# Side-chain swaps in a minibinder against an Rrf2 family regulator

The target is an Rrf2 family transcriptional regulator from the Terrabacteria group.

Target sequence: MRLSRNAHYAIRTVLDLSQRGRGRSAEIAERQGIPPAYMAKVVQGLSRAGILRTYRGTHGGVQLARSPGAVTLRDVVEASEGPFAINLCAAWGDCPCAQPCPVRATLARVQATLERELAGVTVADLAADAAGLSRGQGAR

Starting binder: SSRPSVSELLDNLRDMKDDFKDTFGEELDKVDDEAAKKGFEKIAKALEDYFDFAIDILEDFLDAN

The predicted pose of the binder on its target:
Amino acid sequence: MRLSRNAHYAIRTVLDLSQRGRGRSAEIAERQGIPPAYMAKVVQGLSRAGILRTYRGTHGGVQLARSPGAVTLRDVVEASEGPFAINLCAAWGDCPCAQPCPVRATLARVQATLERELAGVTVADLAADAAGLSRGQGAR
Amino acid sequence: SSRPSVSELLDNLRDMKDDFKDTFGEELDKVDDEAAKKGFEKIAKALEDYFDFAIDILEDFLDAN
Repeated sequence: MRLSRNAHYAIRTVLDLSQRGRGRSAEIAERQGIPPAYMAKVVQGLSRAGILRTYRGTHGGVQLARSPGAVTLRDVVEASEGPFAINLCAAWGDCPCAQPCPVRATLARVQATLERELAGVTVADLAADAAGLSRGQGAR
Repeated sequence: SSRPSVSELLDNLRDMKDDFKDTFGEELDKVDDEAAKKGFEKIAKALEDYFDFAIDILEDFLDAN
């Protein structure tokens, strides 16, 4: 699976919107250090996933389409990179394990556990942690 | 609290990745079919890459905040 910067920038974008509300994509990109070339793709992916709503015109911009507490880290990652879709049978094109297999069971369990961890963190949780980290920076 | 901080989640993901890597080889050794073994290795690599991706995202979040 090819990893990209889109998920990193998508997380920065949704965090900014959770804290500041509706804004212009160019202003969010500037605040968050997101290259303009990436920002259009980030907004497109998040909008297609139903995480952002976009508006055109002189009063245009982007905003969260769902509450920050309803958007998970897994949702944002999947909007940017596509689902983590390793189907054990699809890896071979034709499933070689017709019988129960401890290796297949282990891989499925680990994948489900990882996905559950990512689904357990919301944009609201990230915003709360960022606020706490910002207060702690003064002690550096 | 009822949820881990980002730092605690990051540590948990690192531990989960290491545990997966440490134990998977034993399970794989039980597979006799070489094509099945190769297929499981590809899935395990993709899953390891997914751990690394999630870890990198959280590390980037902590660096930015």

All structures and binding outcomes here are computed predictions, and none was measured in an assay.

## Helix 2 and the target's N-terminal region

Design 1 swapped the binder's Ala36 to Ile and Phe53 to Ile, and was predicted to bind worse than the start. Position 36 still met the target's Pro96. Ile53 kept the target's Glu81 and gained Ser4 but lost Leu3, Ala7 and Val77, suggesting that it covered this nonpolar patch less well than the ring.

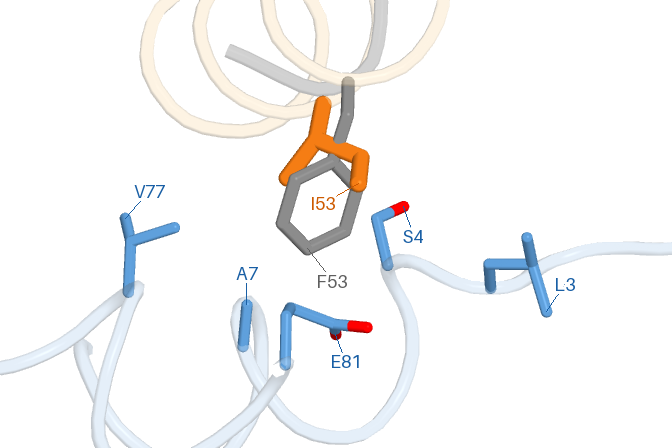
Phe53 to Ile beside the target's Leu3, Ala7, Val77 and Glu81, with the old side chain gray, the new one orange and target residues blue. Only one of the repeated predictions is pictured each time, with dashes for its possible hydrogen bonds; the description keeps to bonds found in a majority of the models.

Design 2 changed Tyr50 to Lys and Ile57 to Leu. Predicted binding was stronger, making this the best design so far. Lys50 gave up the target's Met1, Leu114 and Leu118 to lie along Phe84 and Ile86. Leu57 added the target's Ala7 to His8 and Ile11, perhaps fitting that helix more closely. Either swap could account for the gain.

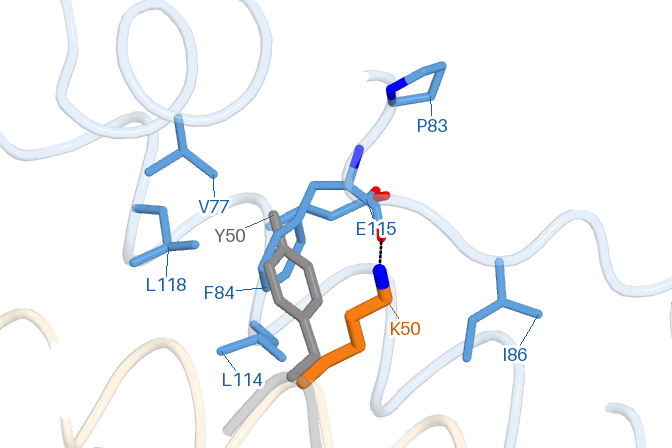
Tyr50 to Lys among the target's Phe84, Ile86, Leu114 and Leu118.

## Helix 1 and the target's C-terminal helices

Design 3, with Asn12 to Phe and Phe20 to Tyr, was expected to reduce affinity and was dropped. Tyr20 kept the target's Leu107 and Val110. Phe12 pressed against the target's Thr113 and Glu117, where Asn had only grazed Glu117, so a nonpolar ring may have been a poor neighbor for that charge.

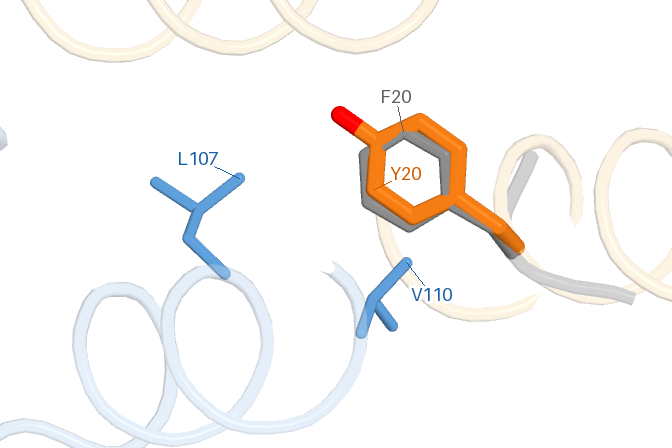
Phe20 to Tyr beside the target's Leu107 and Val110.

In design 4, Ser5 to Tyr and Phe51 to Met raised computed binding, and both were kept. Ser5 had only brushed the target's Asp129. Tyr5 spread over Asp125, Asp129 and Arg135, hydrogen bonding to Gly136's backbone and, through its own backbone, to Asp129. Met51 retained the target's Val110 and Leu114. The broader coverage may have outweighed the salt bridges lost by the binder's Arg3, though neither swap was tested alone.

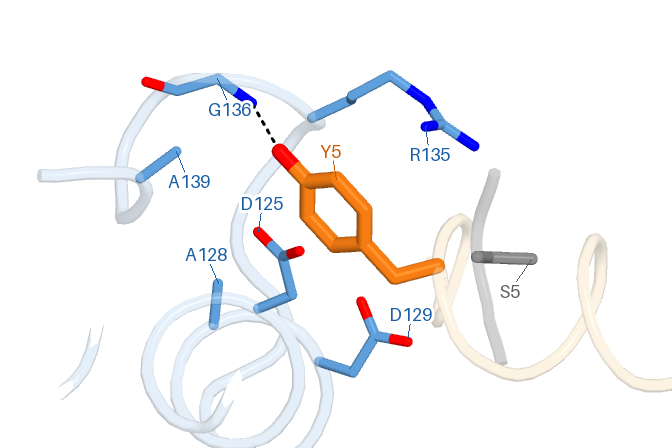
Ser5 to Tyr near the target's Asp125, Asp129, Arg135 and Gly136.

Design 5 swapped Leu13 to Phe and Phe40 to Tyr, and was predicted to bind far worse than design 4. Phe13 turned light contact with the target's Leu114 and Glu117 into full packing that included Leu118. Tyr40 added the target's Cys101 to Trp92, Val103 and Arg104. The extra bulk may have shifted the binder, whose Pro4 and Tyr5 lost the target's Arg135.

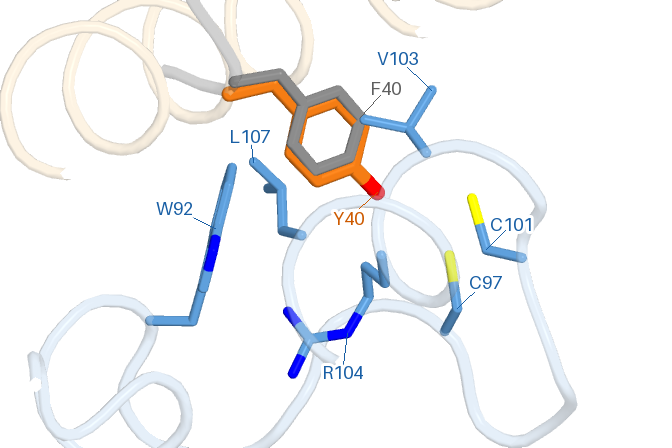
Phe40 to Tyr among the target's Trp92, Cys101, Val103 and Arg104.

With Tyr5 to Met and Leu57 to Asn, design 6 also had much weaker predicted binding. Met5 gained the target's Val121 but lost Arg135 and the bond to Gly136. Asn57 kept only the target's His8, and its polar amide was probably a poor match for Ala7 and Ile11.

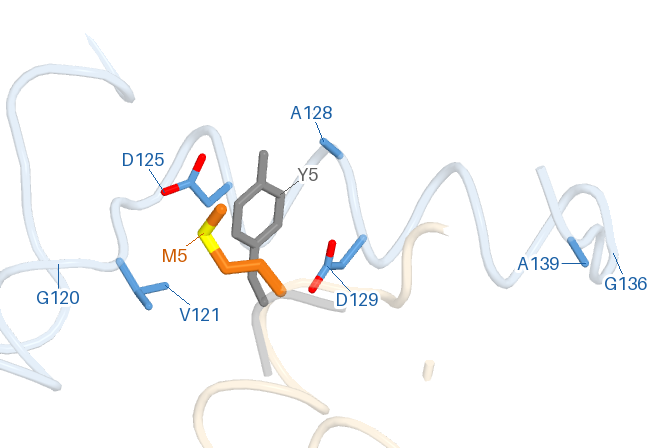
Tyr5 to Met near the target's Val121, Asp125, Asp129 and Gly136.

Design 7 paired Ser2 to Thr with Phe20 to Tyr. Computed binding was about the same, so design 4 stayed. Position 2 remained peripheral, while Tyr20 held the target's Thr106 and Val110 but lost Leu107. This tolerance hinted that Phe12 had been the costlier swap in design 3, although the backgrounds differed.

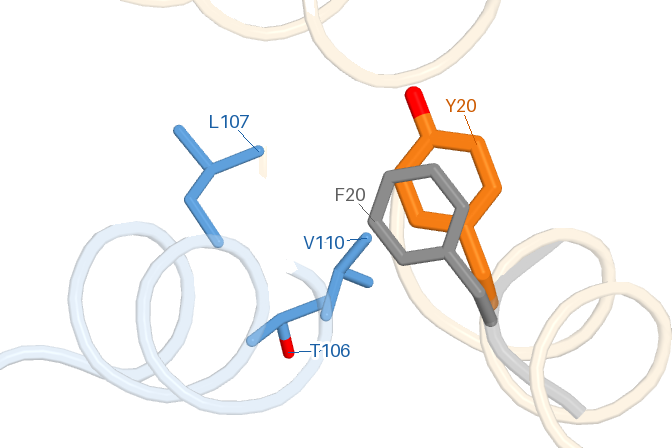
Phe20 to Tyr beside the target's Thr106, Leu107 and Val110.

Tyr5 to His and Leu9 to Ala left predicted binding essentially unchanged in design 8, which was not adopted. His5 lost the target's Arg135 and Gly136 but added a side-chain hydrogen bond to Asp129. That may have offset the shorter Ala9's retreat from the target's Glu117 and Val121.

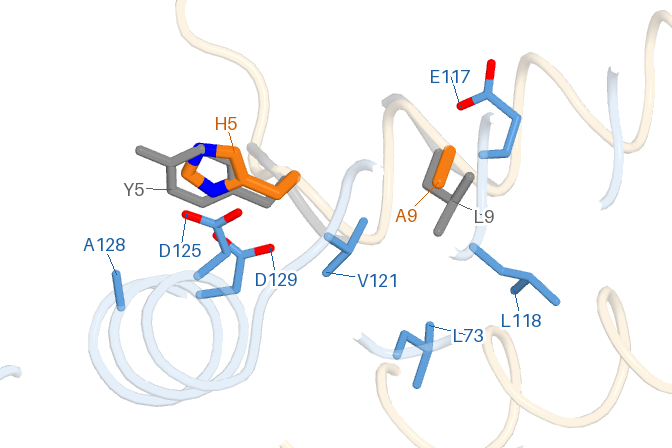
Tyr5 to His and Leu9 to Ala near the target's Glu117, Val121, Asp125 and Asp129.

## The binder's ends and the helix faces between them

Design 9 changed Phe53 to Met and Phe61 to Ile, and computed binding fell sharply. Met53 traded the target's Ser4 and Ala7 for Leu3. Ile61 kept the target's Leu126 and reached Ile11 but left Asp129 and Ala130. Flat rings may cover these surfaces better than aliphatic chains.

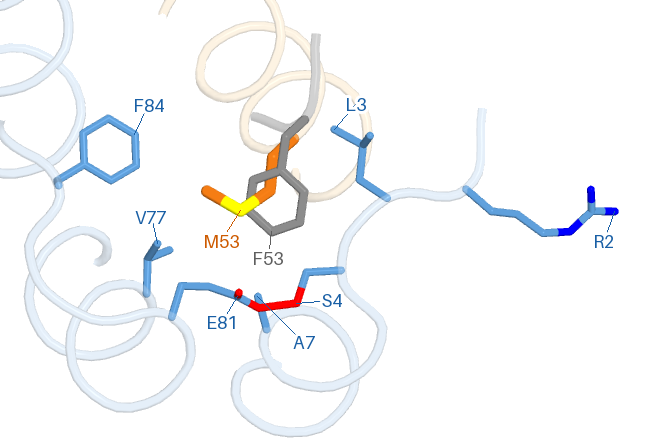
Phe53 to Met among the target's Leu3, Ala7, Val77, Glu81 and Phe84.

Design 10, carrying Leu13 to Arg and Asn65 to Trp, was expected to reduce affinity greatly. Arg13 formed a salt bridge with the target's Glu117, but Trp65 lost Ala130 and only skimmed Leu133. As in design 5, a larger residue 13 coincided with the binder's Pro4 and Tyr5 leaving the target's Arg135, suggesting crowding.

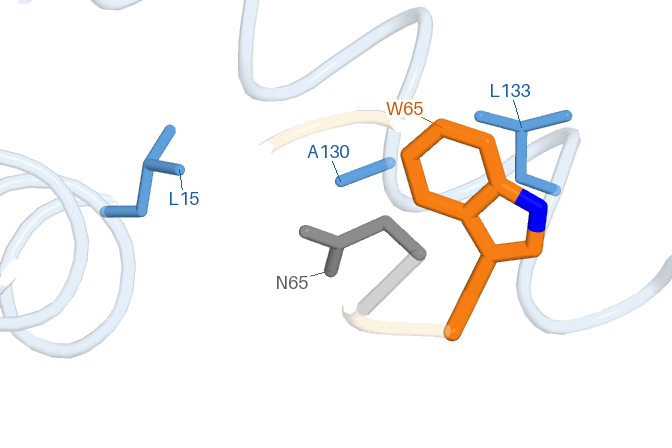
Asn65 to Trp near the target's Leu15, Ala130 and Leu133.

Design 11 swapped Arg3 to His and Leu13 to Val. It was predicted to bind better and replaced design 4 as the best design so far. His3 kept Arg's contact with the target's Asp129, while Val13 settled against Leu114, which Leu had only grazed. A compact residue may seat helix 1 better, though His3 could also have contributed.

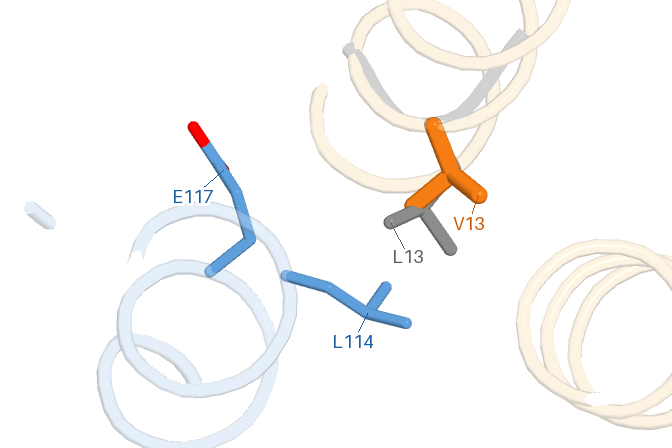
Leu13 to Val beside the target's Leu114 and Glu117.

In design 12, Ala46 to Thr and Asp52 to Glu made little difference to computed binding and were not kept. Thr46 met the target's Ile86 just as Ala had, and neither acid at position 52 touched the target consistently.

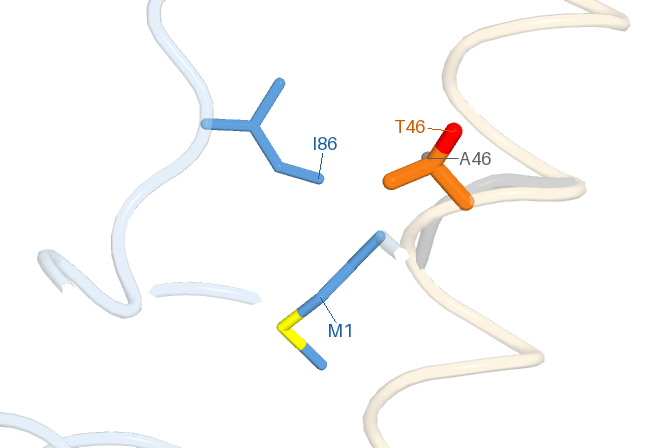
Ala46 to Thr near the target's Met1 and Ile86.

Design 13 changed Asp56 to Pro and Leu57 to Pro, and predicted binding was far weaker. Position 56 lost its hydrogen bond to the target's His8, and position 57 lost Ala7 and Ile11. Proline lacks the backbone NH that a helix needs, so the pair probably also distorted helix 2.

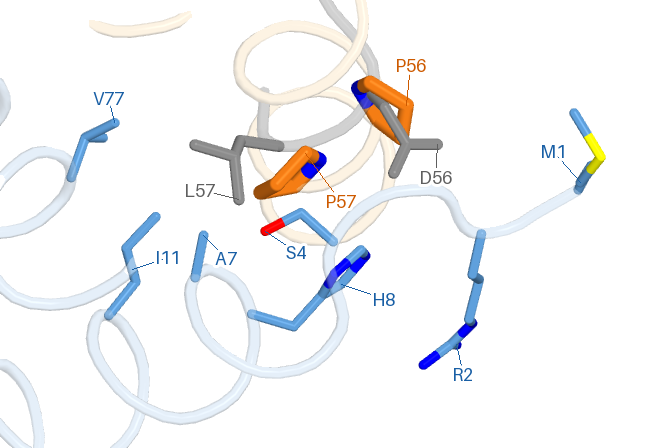
Asp56 to Pro and Leu57 to Pro facing the target's Ala7, His8 and Ile11.

## The central hydrophobic surface and its rim

Pro4 to His and Lys50 to Phe sent computed binding steeply down in design 14. His4 lost the target's Arg135. Phe50 reached the target's Met1, Val77, Leu114 and Leu118, much like the original Tyr, but left Ile86 and could not make Lys's hydrogen bond to Phe84's backbone. With design 2, this suggested that Lys suits the site better than a ring, though both comparisons included another swap.

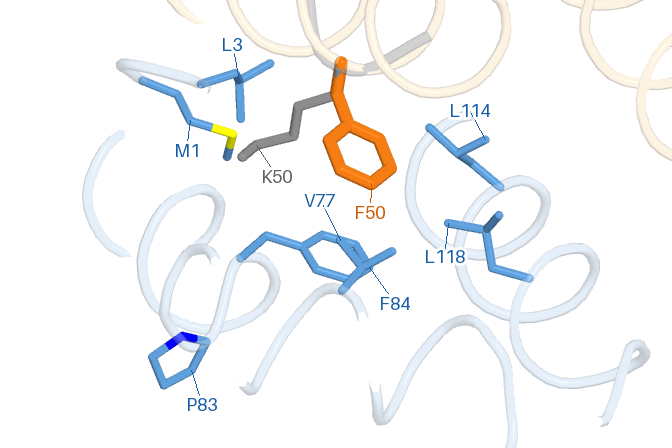
Lys50 to Phe among the target's Met1, Val77, Phe84, Leu114 and Leu118.

Design 15, with Met16 to Leu and Phe40 to Leu, was predicted to bind about as well as design 11, which stayed. Leu16 preserved contact with the target's Val110, Thr113 and Leu114. Leu40 kept Val103 but lost Trp92 and Cys101. New contacts, including a salt bridge from the binder's Asp19 to the target's Arg109, may have compensated.

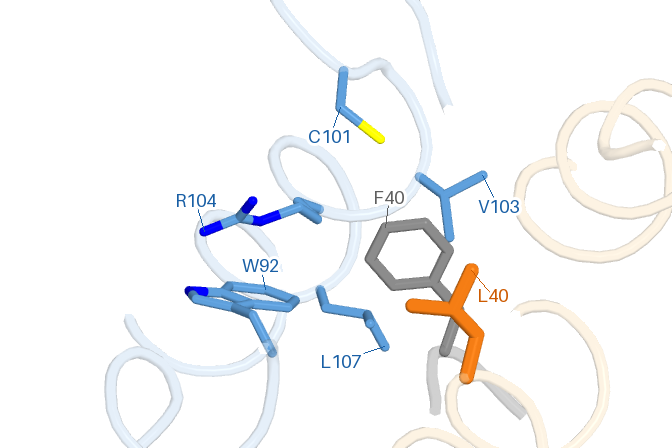
Phe40 to Leu near the target's Trp92, Cys101 and Val103.

Design 16 swapped Tyr5 to Ile and Ile43 to Leu, with no clear change in predicted binding, and was set aside. Ile5 exchanged the target's Arg135 for Val121 while keeping its backbone bond to Asp129. Leu43 exchanged the target's Ala91 for Leu88. Since Ile5 resembled Met5 in its contacts, Asn57 seemed the likelier liability in design 6.

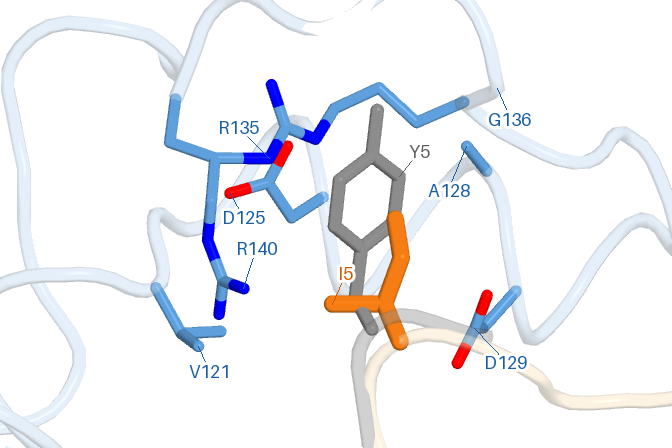
Tyr5 to Ile near the target's Val121, Asp125, Asp129 and Arg135.

Computed binding held steady in design 17, which changed Phe24 to Asn and Glu27 to Asp and was not carried forward. Asn24 largely withdrew from the target's Val103 and Leu107. Asp27 kept the hydrogen bond to Thr106 and picked up Pro102 and Val103, possibly making up for the missing ring.

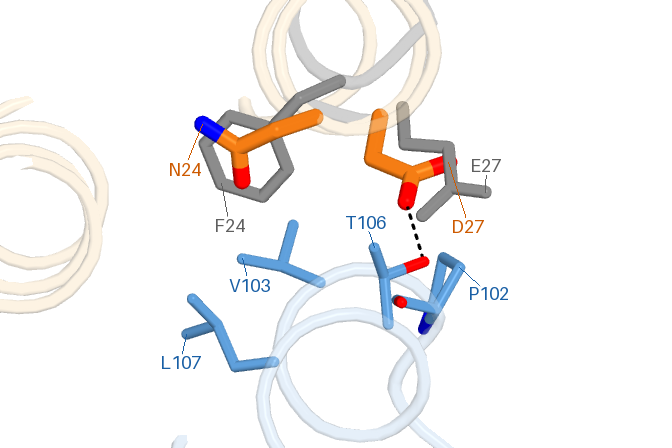
Phe24 to Asn and Glu27 to Asp beside the target's Pro102, Val103, Thr106 and Leu107.

Design 18 changed His3 to Trp and Leu47 to Tyr, and was predicted to bind much worse. Trp3 extended from the target's Asp129 to Leu15, Leu126, Ala130 and Leu133. Tyr47 added the target's Leu88 and a hydrogen bond to Gln111. These gains did not explain the outcome, though lost contacts at binder positions 4 to 6 suggested that the N-terminus had been displaced.

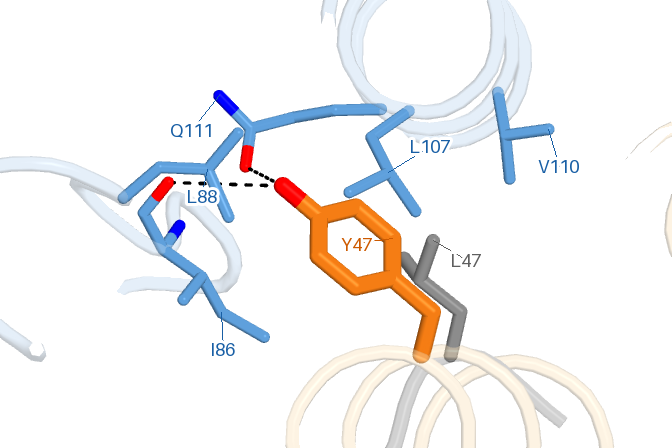
Leu47 to Tyr among the target's Ile86, Leu88, Leu107, Val110 and Gln111.

## The interface as a whole

Design 11 was the best overall, with a confidently modelled interface and far stronger predicted binding than the start. It carried Arg3 to His, Ser5 to Tyr, Leu13 to Val, Tyr50 to Lys, Phe51 to Met and Ile57 to Leu.

Final binder: SSHPYVSELLDNVRDMKDDFKDTFGEELDKVDDEAAKKGFEKIAKALEDKMDFAIDLLEDFLDAN

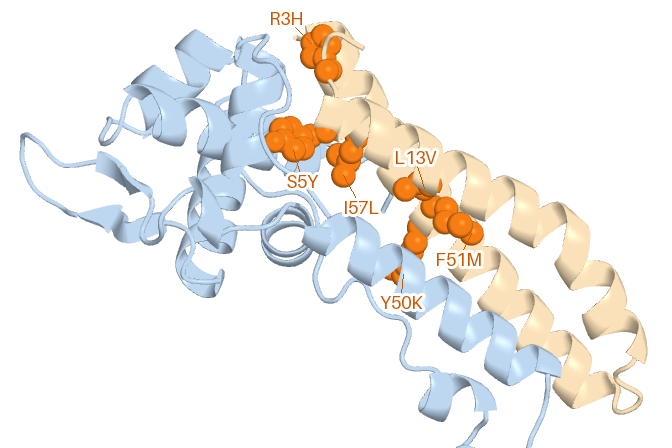
The final complex, with the target pale blue, the binder pale orange and side chains that differ from the start as orange spheres.

The predictions favored a nonpolar core, with binder positions 16, 20, 43, 47 and 51 covering the target's Trp92, Leu107, Val110 and Leu114, and a compact Val13 alongside. On helix 2 they favored Lys50 at the target's Phe84 loop, Phe53 and Leu57 against its N-terminal helix, Asp56 bonding to its His8, and Phe61 near its Leu126 and Ala130. Binder position 5 appeared to need more reach than Ser toward the target's Asp125 and Asp129, with Tyr, His and Ile all serving.

Because swaps came in pairs, each preference remains an inference. The predictions argued against large residues at binder position 13, a ring at 50, Asn at 57 and prolines within helix 2. Enlarging side chains simply to add contacts often accompanied weaker predicted binding.